The site on this target, a PTS sugar transporter subunit IIB from Lactobacillales, poses a mixed chemical problem. It is rich in greasy, flexible methionines and leucines, yet it also presents polar side chains and exposed backbone, and a binder has to accommodate both. The binder here is a nanobody. All structures and binding effects below are computed, and none has been measured.

Target sequence: MIKIRLICAMGMSTSMVVQKMREAADQLGLKADIAAQSETAFEEQGETVDLLLLGPQIGHLLAPLQERYRDAGFPIAVIDLMDYGMLNGEKILKDGLALIEEAK

Starting nanobody: QVQLVESGGGLVQAGGSLRLSCAASGFTSSIDYAWWYRQAPGKEREWVAAIDVKRGETWYADSVKGRFTISRDNAKNTVYLQMNSLKPEDTAVYYCNVAVRLRLLVYDFYWGQGTQVTVSA

This is the structural model for those sequences.
Amino acid sequence: MIKIRLICAMGMSTSMVVQKMREAADQLGLKADIAAQSETAFEEQGETVDLLLLGPQIGHLLAPLQERYRDAGFPIAVIDLMDYGMLNGEKILKDGLALIEEAK
Amino acid sequence: QVQLVESGGGLVQAGGSLRLSCAASGFTSSIDYAWWYRQAPGKEREWVAAIDVKRGETWYADSVKGRFTISRDNAKNTVYLQMNSLKPEDTAVYYCNVAVRLRLLVYDFYWGQGTQVTVSA
């Protein structure tokens, strides 16, 4: 089971992106646990994820989070602004899977 | 005060045309990107069209390609959606969403209230 978490500032667009990513995972036959949560909730739950994605509203968190989790072994990336706005869950997921593979 | 207002919706017969406007006011900087979405009763909101305002590059959902055109008027800080050859399936509330760049890799997003489009057979 691949675990992907999204941290975003805006709930409405985030919900639609997560739904589209889940649909894409289902179409690929991929067992994935994809959810959005706050930065605080992510930190409280620990660091047992395969990928952390940041919404384009909070791209400034990328460098601090990469430093904080540099030894955790999972990639952190900012979702492409256009893919986010177009709700392109398939591309976001496929790009994310490539990052997970590269981190191995 | 920052505000997005959609307008131009209404009732139109199939085959007709409408032009939606998304007017931005109170913004301290120009719009960088814009999207149109729509939501029919009982359905999920779906993306319709997008524009990179600075480059003029546009994208469309397959369901509207060739019929809808997104454009902008930078002097009025306004984005448009020209909808031609309208079908009853295009009936929905249409929403505008815009992004304004605050700094490198940081954007702020604004939504309008929506405008109803009804296409009769």
């Amino acid at each position: 089971m691949i675990k992907i978490r999204l941290i975003c500032a805006m709930g409405m667009s985030t919900s639609m992106v997560v739904q589209k990513m889940r649909e894409a995972a289902d179409q690929l036959g991929l067992k994935a646990d994809i959810a959005a949560q706050s930065e605080t909730a992510f930190e409280e739950q620990g660091e047992t994820v395969d990928l952390l994605l940041l919404g384009p509203q909070i791209g400034h968190l990328l460098a601090p989070l990469q430093e904080r989790y540099r030894d955790a072994g999972f990639p952190i990336a900012v979702i492409d602004l256009m893919d986010y706005g177009m709700l392109n869950g398939e591309k976001i997921l496929k790009d994310g899977l490539a990052l997970i593979e590269e981190a191995k | 005060q920052v505000q997005l207002v959609e307008s131009g919706g209404g009732l139109v017969q199939a085959g007709g045309s409408l032009r939606l406007s998304c007017a931005a006011s109170g913004f301290t900087s120009s719009i960088d990107y814009a999207w149109w979405y729509r939501q029919a009763p009982g359905k999920e909101r779906e993306w319709v069209a997008a524009i990179d305002v600075k480059r003029g590059e546009t994208w469309y959902a397959d369901s509207v390609k060739g019929r809808f055109t997104i454009s902008r008027d930078n002097a009025k800080n306004t984005v448009y959606l020209q909808m031609n050859s309208l079908k009853p399936e295009d009936t929905a509330v249409y929403y505008c969403n815009v992004a304004v760049r605050l700094r490198l890799l940081v954007y702020d997003f604004y939504w309008g209230q929506g405008t109803q489009v009804t296409v009769s057979a």

Numbering is sequential along each chain, with no antibody scheme applied. At the start, binder Tyr33 and Trp35 in CDR1 cover target Leu81 and Met82, framework Trp47 lies against target Met86 and Leu87, and CDR3 reaches the target stretch from Pro56 to His60. Each mutant is compared with the parent, meaning the best design so far.

## Mutant 1: positions 104 and 107

Leu104 to Pro together with Tyr107 to Trp, both in CDR3, is favored by the calculation. Tyr107 touches target Leu81, while the larger indole also reaches target Pro56. Position 104 has no lasting contact either way, but its neighbor Leu105 gains a backbone hydrogen bond with target Gly59. Broader packing or a stiffer loop could be responsible. Both substitutions enter the parent.

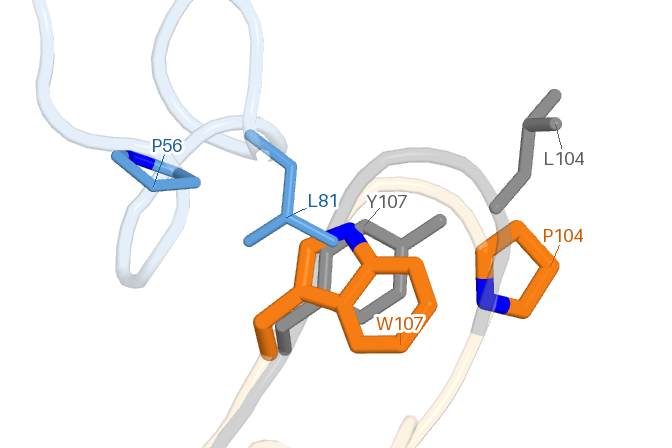
Tyr107 to Trp and Leu104 to Pro with target Pro56 and Leu81; old side chains are gray, new ones orange and target residues blue. Throughout, dashed lines are the polar contacts of just the one model drawn; some don't hold up in repeat predictions, and the text doesn't count them.

## Mutant 2: position 50

For Ala50 to Tyr in CDR2, the predicted effect is strongly negative. The alanine methyl sits against target Met86, and the mutant cannot be placed reliably on the target. There is probably no room for a ring here.

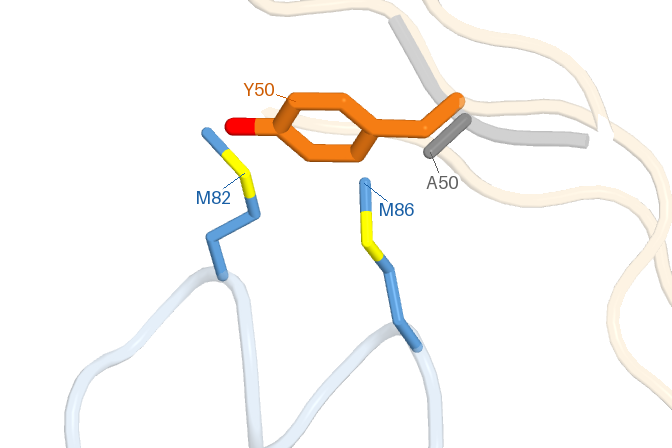
Ala50 to Tyr, with target Met82 and Met86.

## Mutant 3: position 106

With Val106 to Ser in CDR3, the nanobody is expected to be a stronger binder. Valine merely rests against target His60. Serine hydrogen bonds to that histidine and to the backbone of target Gln57, Gly59 and His60, so a small hydroxyl seems to satisfy polar groups that a hydrocarbon cannot. Ser106 is carried forward.

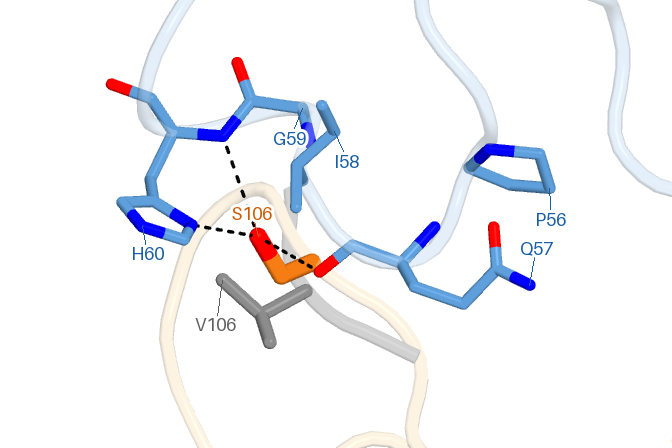
Val106 to Ser, with target Pro56 through His60.

## Mutant 4: positions 103 and 109

The calculation strongly disfavors the CDR3 pair Arg103 to Glu and Phe109 to His. Glu103 gives up arginine's contact with target His60. Phe109 spans target Pro56, Gln57, Leu81 and Tyr84, whereas the smaller, more polar histidine keeps only Gln57. Lost hydrophobic burial is a plausible cause, though neither substitution is isolated.

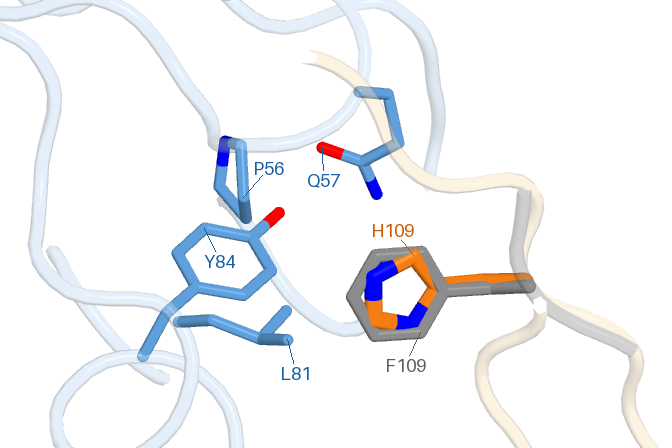
Phe109 to His, with target Pro56, Gln57, Leu81 and Tyr84.

## Mutant 5: position 103

Arg103 to Thr leaves predicted binding about the same. The contact with target His60 disappears, as do the bonds from binder Ser106 to the target backbone, and the contacts do not explain why this costs so little. Arginine appears dispensable, but the parent keeps it.

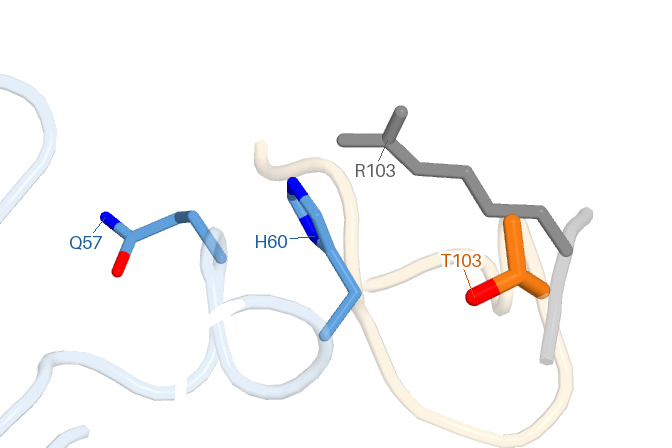
Arg103 to Thr, with target Gln57 and His60.

## Mutant 6: position 105

The predicted effect of Leu105 to Gly in CDR3 is roughly neutral. Leucine leans on target His60, while glycine forms main-chain hydrogen bonds with target Gly59 and His60. Framework Glu44 also loses its bond to target Gln19. Gains and losses may cancel, and the parent is unchanged.

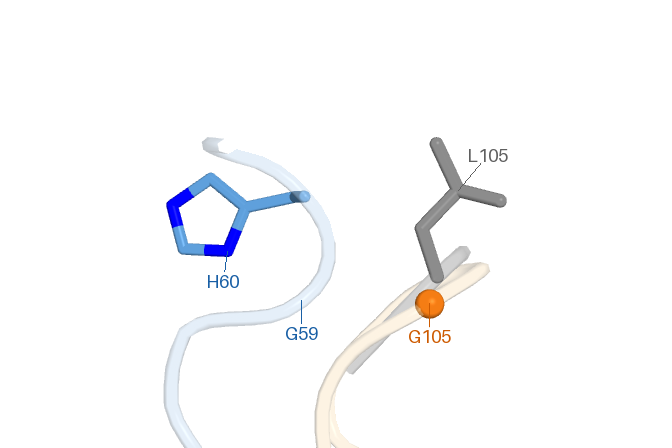
Leu105 to Gly, with target Gly59 and His60.

## Mutant 7: positions 103 and 107

Combining Arg103 to Pro with Trp107 to Phe is expected to give a weaker binder. Phenylalanine retains tryptophan's contacts with target Pro56 and Leu81, including a backbone bond to Pro56, but binder residues 103 and 105 both lose touch with target His60. Proline may distort the loop, or the smaller ring may bury less surface.

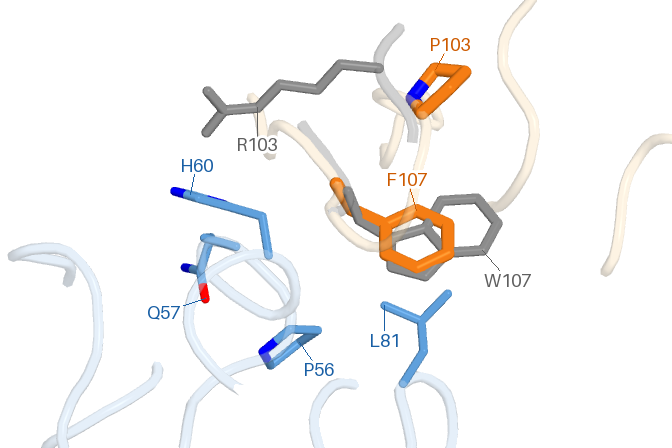
Trp107 to Phe and Arg103 to Pro, with target Pro56, Gln57, His60 and Leu81.

## Mutant 8: positions 107 and 109

Trp107 to Phe plus Phe109 to His is heavily disfavored by the calculation. In the parent, both rings meet target Pro56 and Leu81. The mutant yields no trustworthy model of the complex, so it is only an inference that shrinking both undermines a shared hydrophobic cluster.

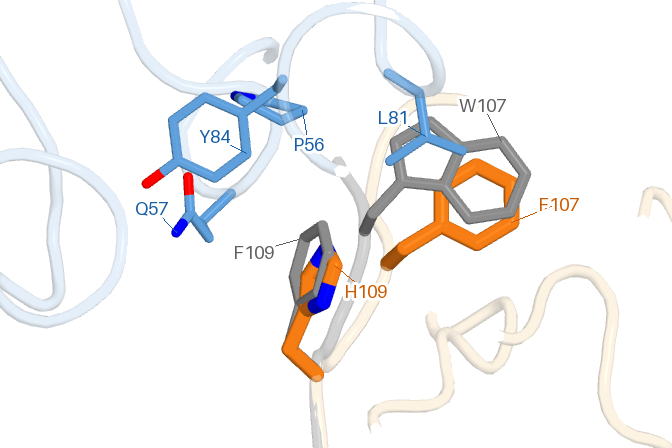
Trp107 to Phe and Phe109 to His laid onto the parent's pose, with target Pro56, Gln57, Leu81 and Tyr84.

## Mutant 9: positions 33 and 107

Tyr33 to Lys with Trp107 to Leu has a large negative predicted effect. Lysine still touches target Leu81 and Met82, but brings a charge to a greasy surface. Leu107 keeps target Leu81 while losing both the packing and the backbone bond with target Pro56, and binder Ser106 loses its bonds to target Gln57 and Gly59. Either substitution could be costly.

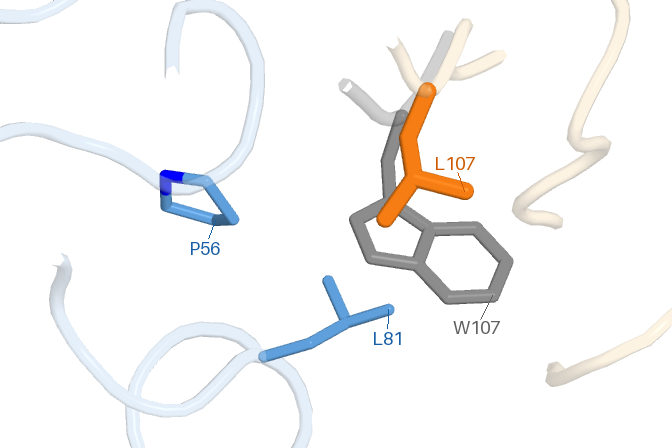
Trp107 to Leu, with target Pro56 and Leu81.

## Mutant 10: positions 103 and 106

The calculation is largely indifferent to Arg103 to Tyr paired with Ser106 to Asp. Tyr103 drops the contact with target His60. Aspartate preserves serine's hydrogen bonds with target Gly59 and His60 and nestles against target Gln57 and Ile58, suggesting that another short, oxygen-bearing side chain can serve. Neither substitution is kept.

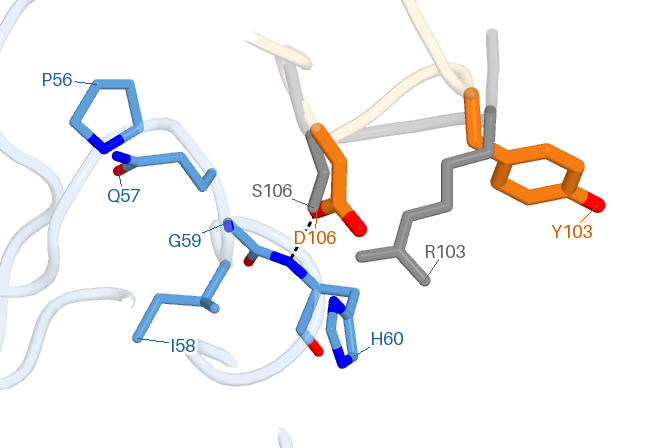
Ser106 to Asp and Arg103 to Tyr, with target Pro56 through His60.

## Mutant 11: positions 59 and 105

For Trp59 to Phe in CDR2 together with Leu105 to Gly, the predicted effect is positive. Phe59 covers target Met82 and Met86 as tryptophan does, and Gly105 trades contact with target His60 for a backbone bond with target Gly59. Binder Asp52 and Ala99 now reach target Met82 and Leu81, respectively, hinting at a closer fit. Since Gly105 alone is neutral, the gain probably comes from Phe59 or from the combination. Both join the parent.

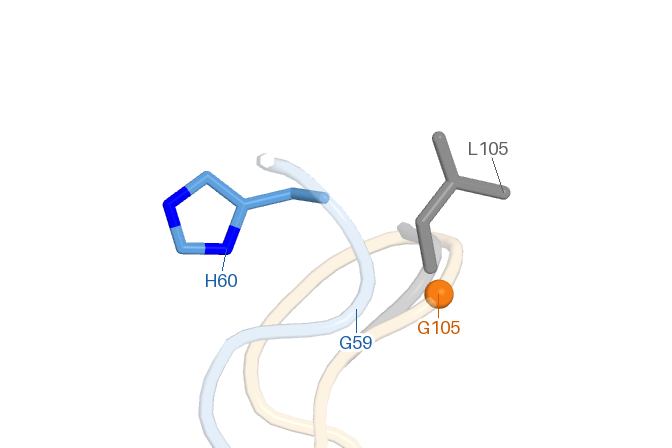
Leu105 to Gly, with target Gly59 and His60.

## Mutant 12: position 57

Glu57 to Thr in the binder's CDR2 is disfavored by the calculation. Neither residue holds a contact with the target, so there is no direct explanation. Binder Asp52 does lose touch with target Met82, which may reflect a shift in the loop.

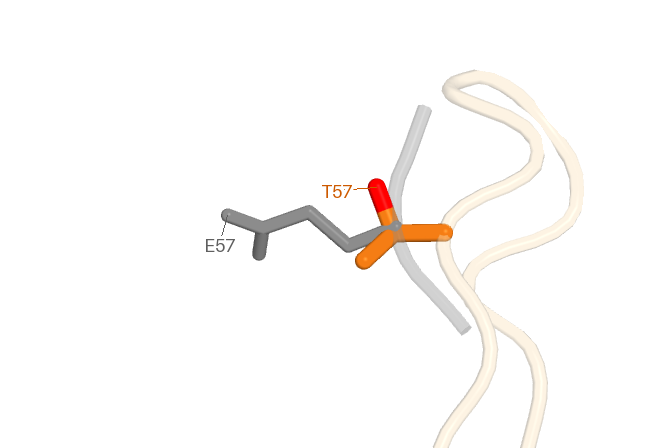
Glu57 to Thr, with no target residue near enough to draw.

## Mutant 13: positions 105 and 109

A weaker binder is expected from Gly105 to Asp with Phe109 to Thr. Asp105 lies against target Gly59 and His60, its backbone bond moving to the latter. Thr109 hydrogen bonds to target Gln57 but abandons Pro56, Leu81 and Tyr84. The new polar contact apparently fails to repay the lost aromatic packing, although Asp105 may share the blame.

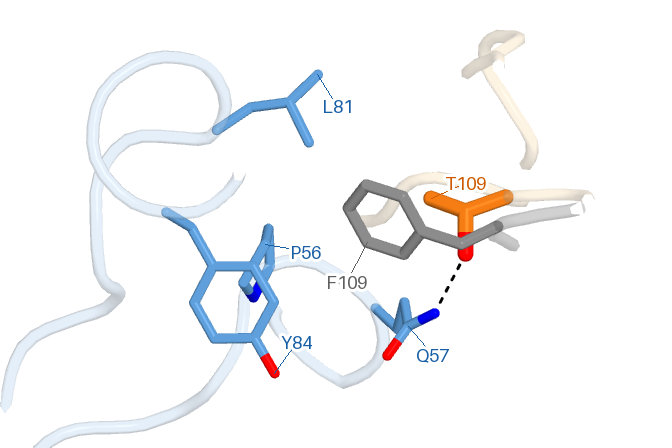
Phe109 to Thr, with target Pro56, Gln57, Leu81 and Tyr84.

## Mutant 14: position 106

Ser106 to Asn is strongly disfavored by the calculation. Asparagine bonds to the backbone of target Gln57 in place of serine's bonds with Gly59 and His60. Similarly sized aspartate is tolerated in mutant 10, so the arrangement of donors and acceptors probably matters more than bulk alone.

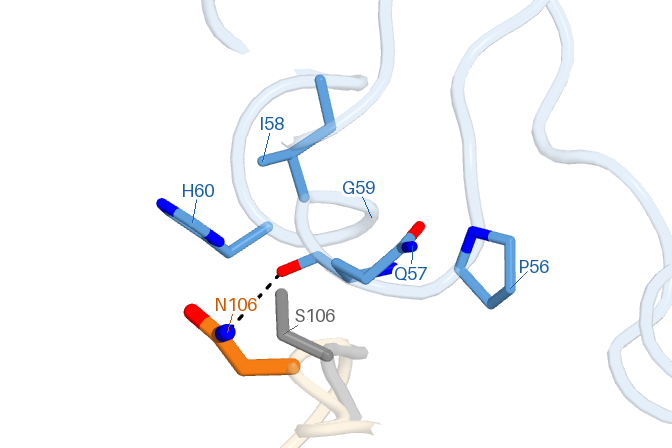
Ser106 to Asn, with target Pro56 through His60.

## Mutant 15: position 50

Ala50 to Val is expected to make a much weaker binder. Valine touches target Met82 as well as Met86, but binder Trp35 loses both methionines and Asp52 loses Met82. As with tyrosine, crowding is the likely cause: even a modest branch may hold the target away from neighboring side chains.

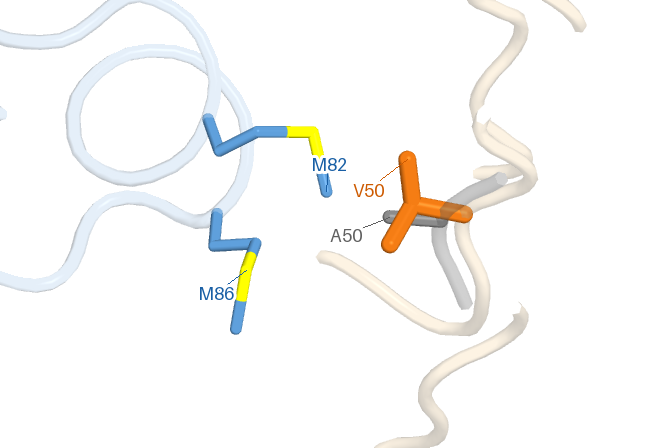
Ala50 to Val, with target Met82 and Met86.

## Mutant 16: position 106

The predicted effect of Ser106 to His is sharply negative. Histidine rests against target His60 with none of serine's hydrogen bonds, and binder Gly105 and Trp107 lose their backbone bonds to target Gly59 and Pro56. The ring seems to pry the two backbones apart.

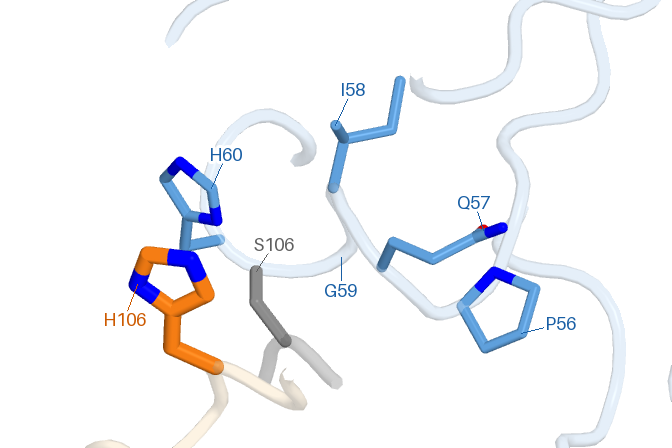
Ser106 to His, with target Pro56 through His60.

## Mutant 17: positions 54 and 102

Lys54 to Arg in CDR2 and Leu102 to Arg in CDR3 together make essentially no difference to predicted binding. Neither position engages the target steadily before or after, which fits the result. The parent stands.

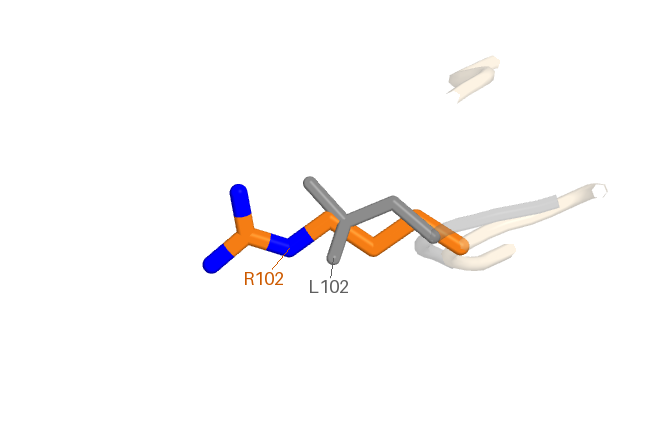
Leu102 to Arg, with no target residue near enough to draw.

## What the target wants

The best design carries Trp59 to Phe, Leu104 to Pro, Leu105 to Gly, Val106 to Ser and Tyr107 to Trp. It is expected to be a much stronger binder than the starting nanobody, and its interface is modelled with confidence.

Final sequence: QVQLVESGGGLVQAGGSLRLSCAASGFTSSIDYAWWYRQAPGKEREWVAAIDVKRGETFYADSVKGRFTISRDNAKNTVYLQMNSLKPEDTAVYYCNVAVRLRPGSWDFYWGQGTQVTVSA

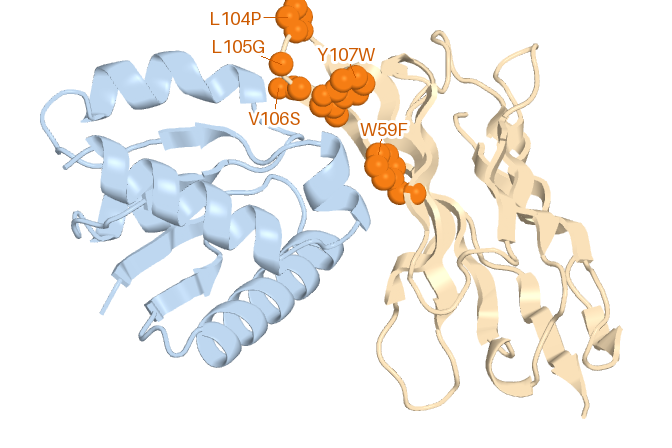
The whole final complex, with the target pale blue, the binder pale orange and side chains that differ from the start as orange spheres.

The predictions favor aromatic cover over the target's hydrophobic surface. Binder Tyr33, Trp35, Trp47 and Phe59 share target Leu81, Met82, Met86 and Leu87, although Trp35 and Trp47 are never varied. Among these rings, position 50 does best as a small alanine. In CDR3, Trp107 and Phe109 cover target Pro56 and Leu81, and every mutant that shrinks either is disfavored, though each carries a second substitution.

Along target Gly59 and His60, the predictions favor close backbone contact and a short hydrogen-bonding side chain at binder position 106: serine, or possibly aspartate. Binder positions 54, 102 and 103 tolerate at least some change. The calculations argue against bulk at 50, asparagine or histidine at 106, smaller polar replacements for Phe109, and assuming that a residue without target contacts, such as binder Glu57, is free to change.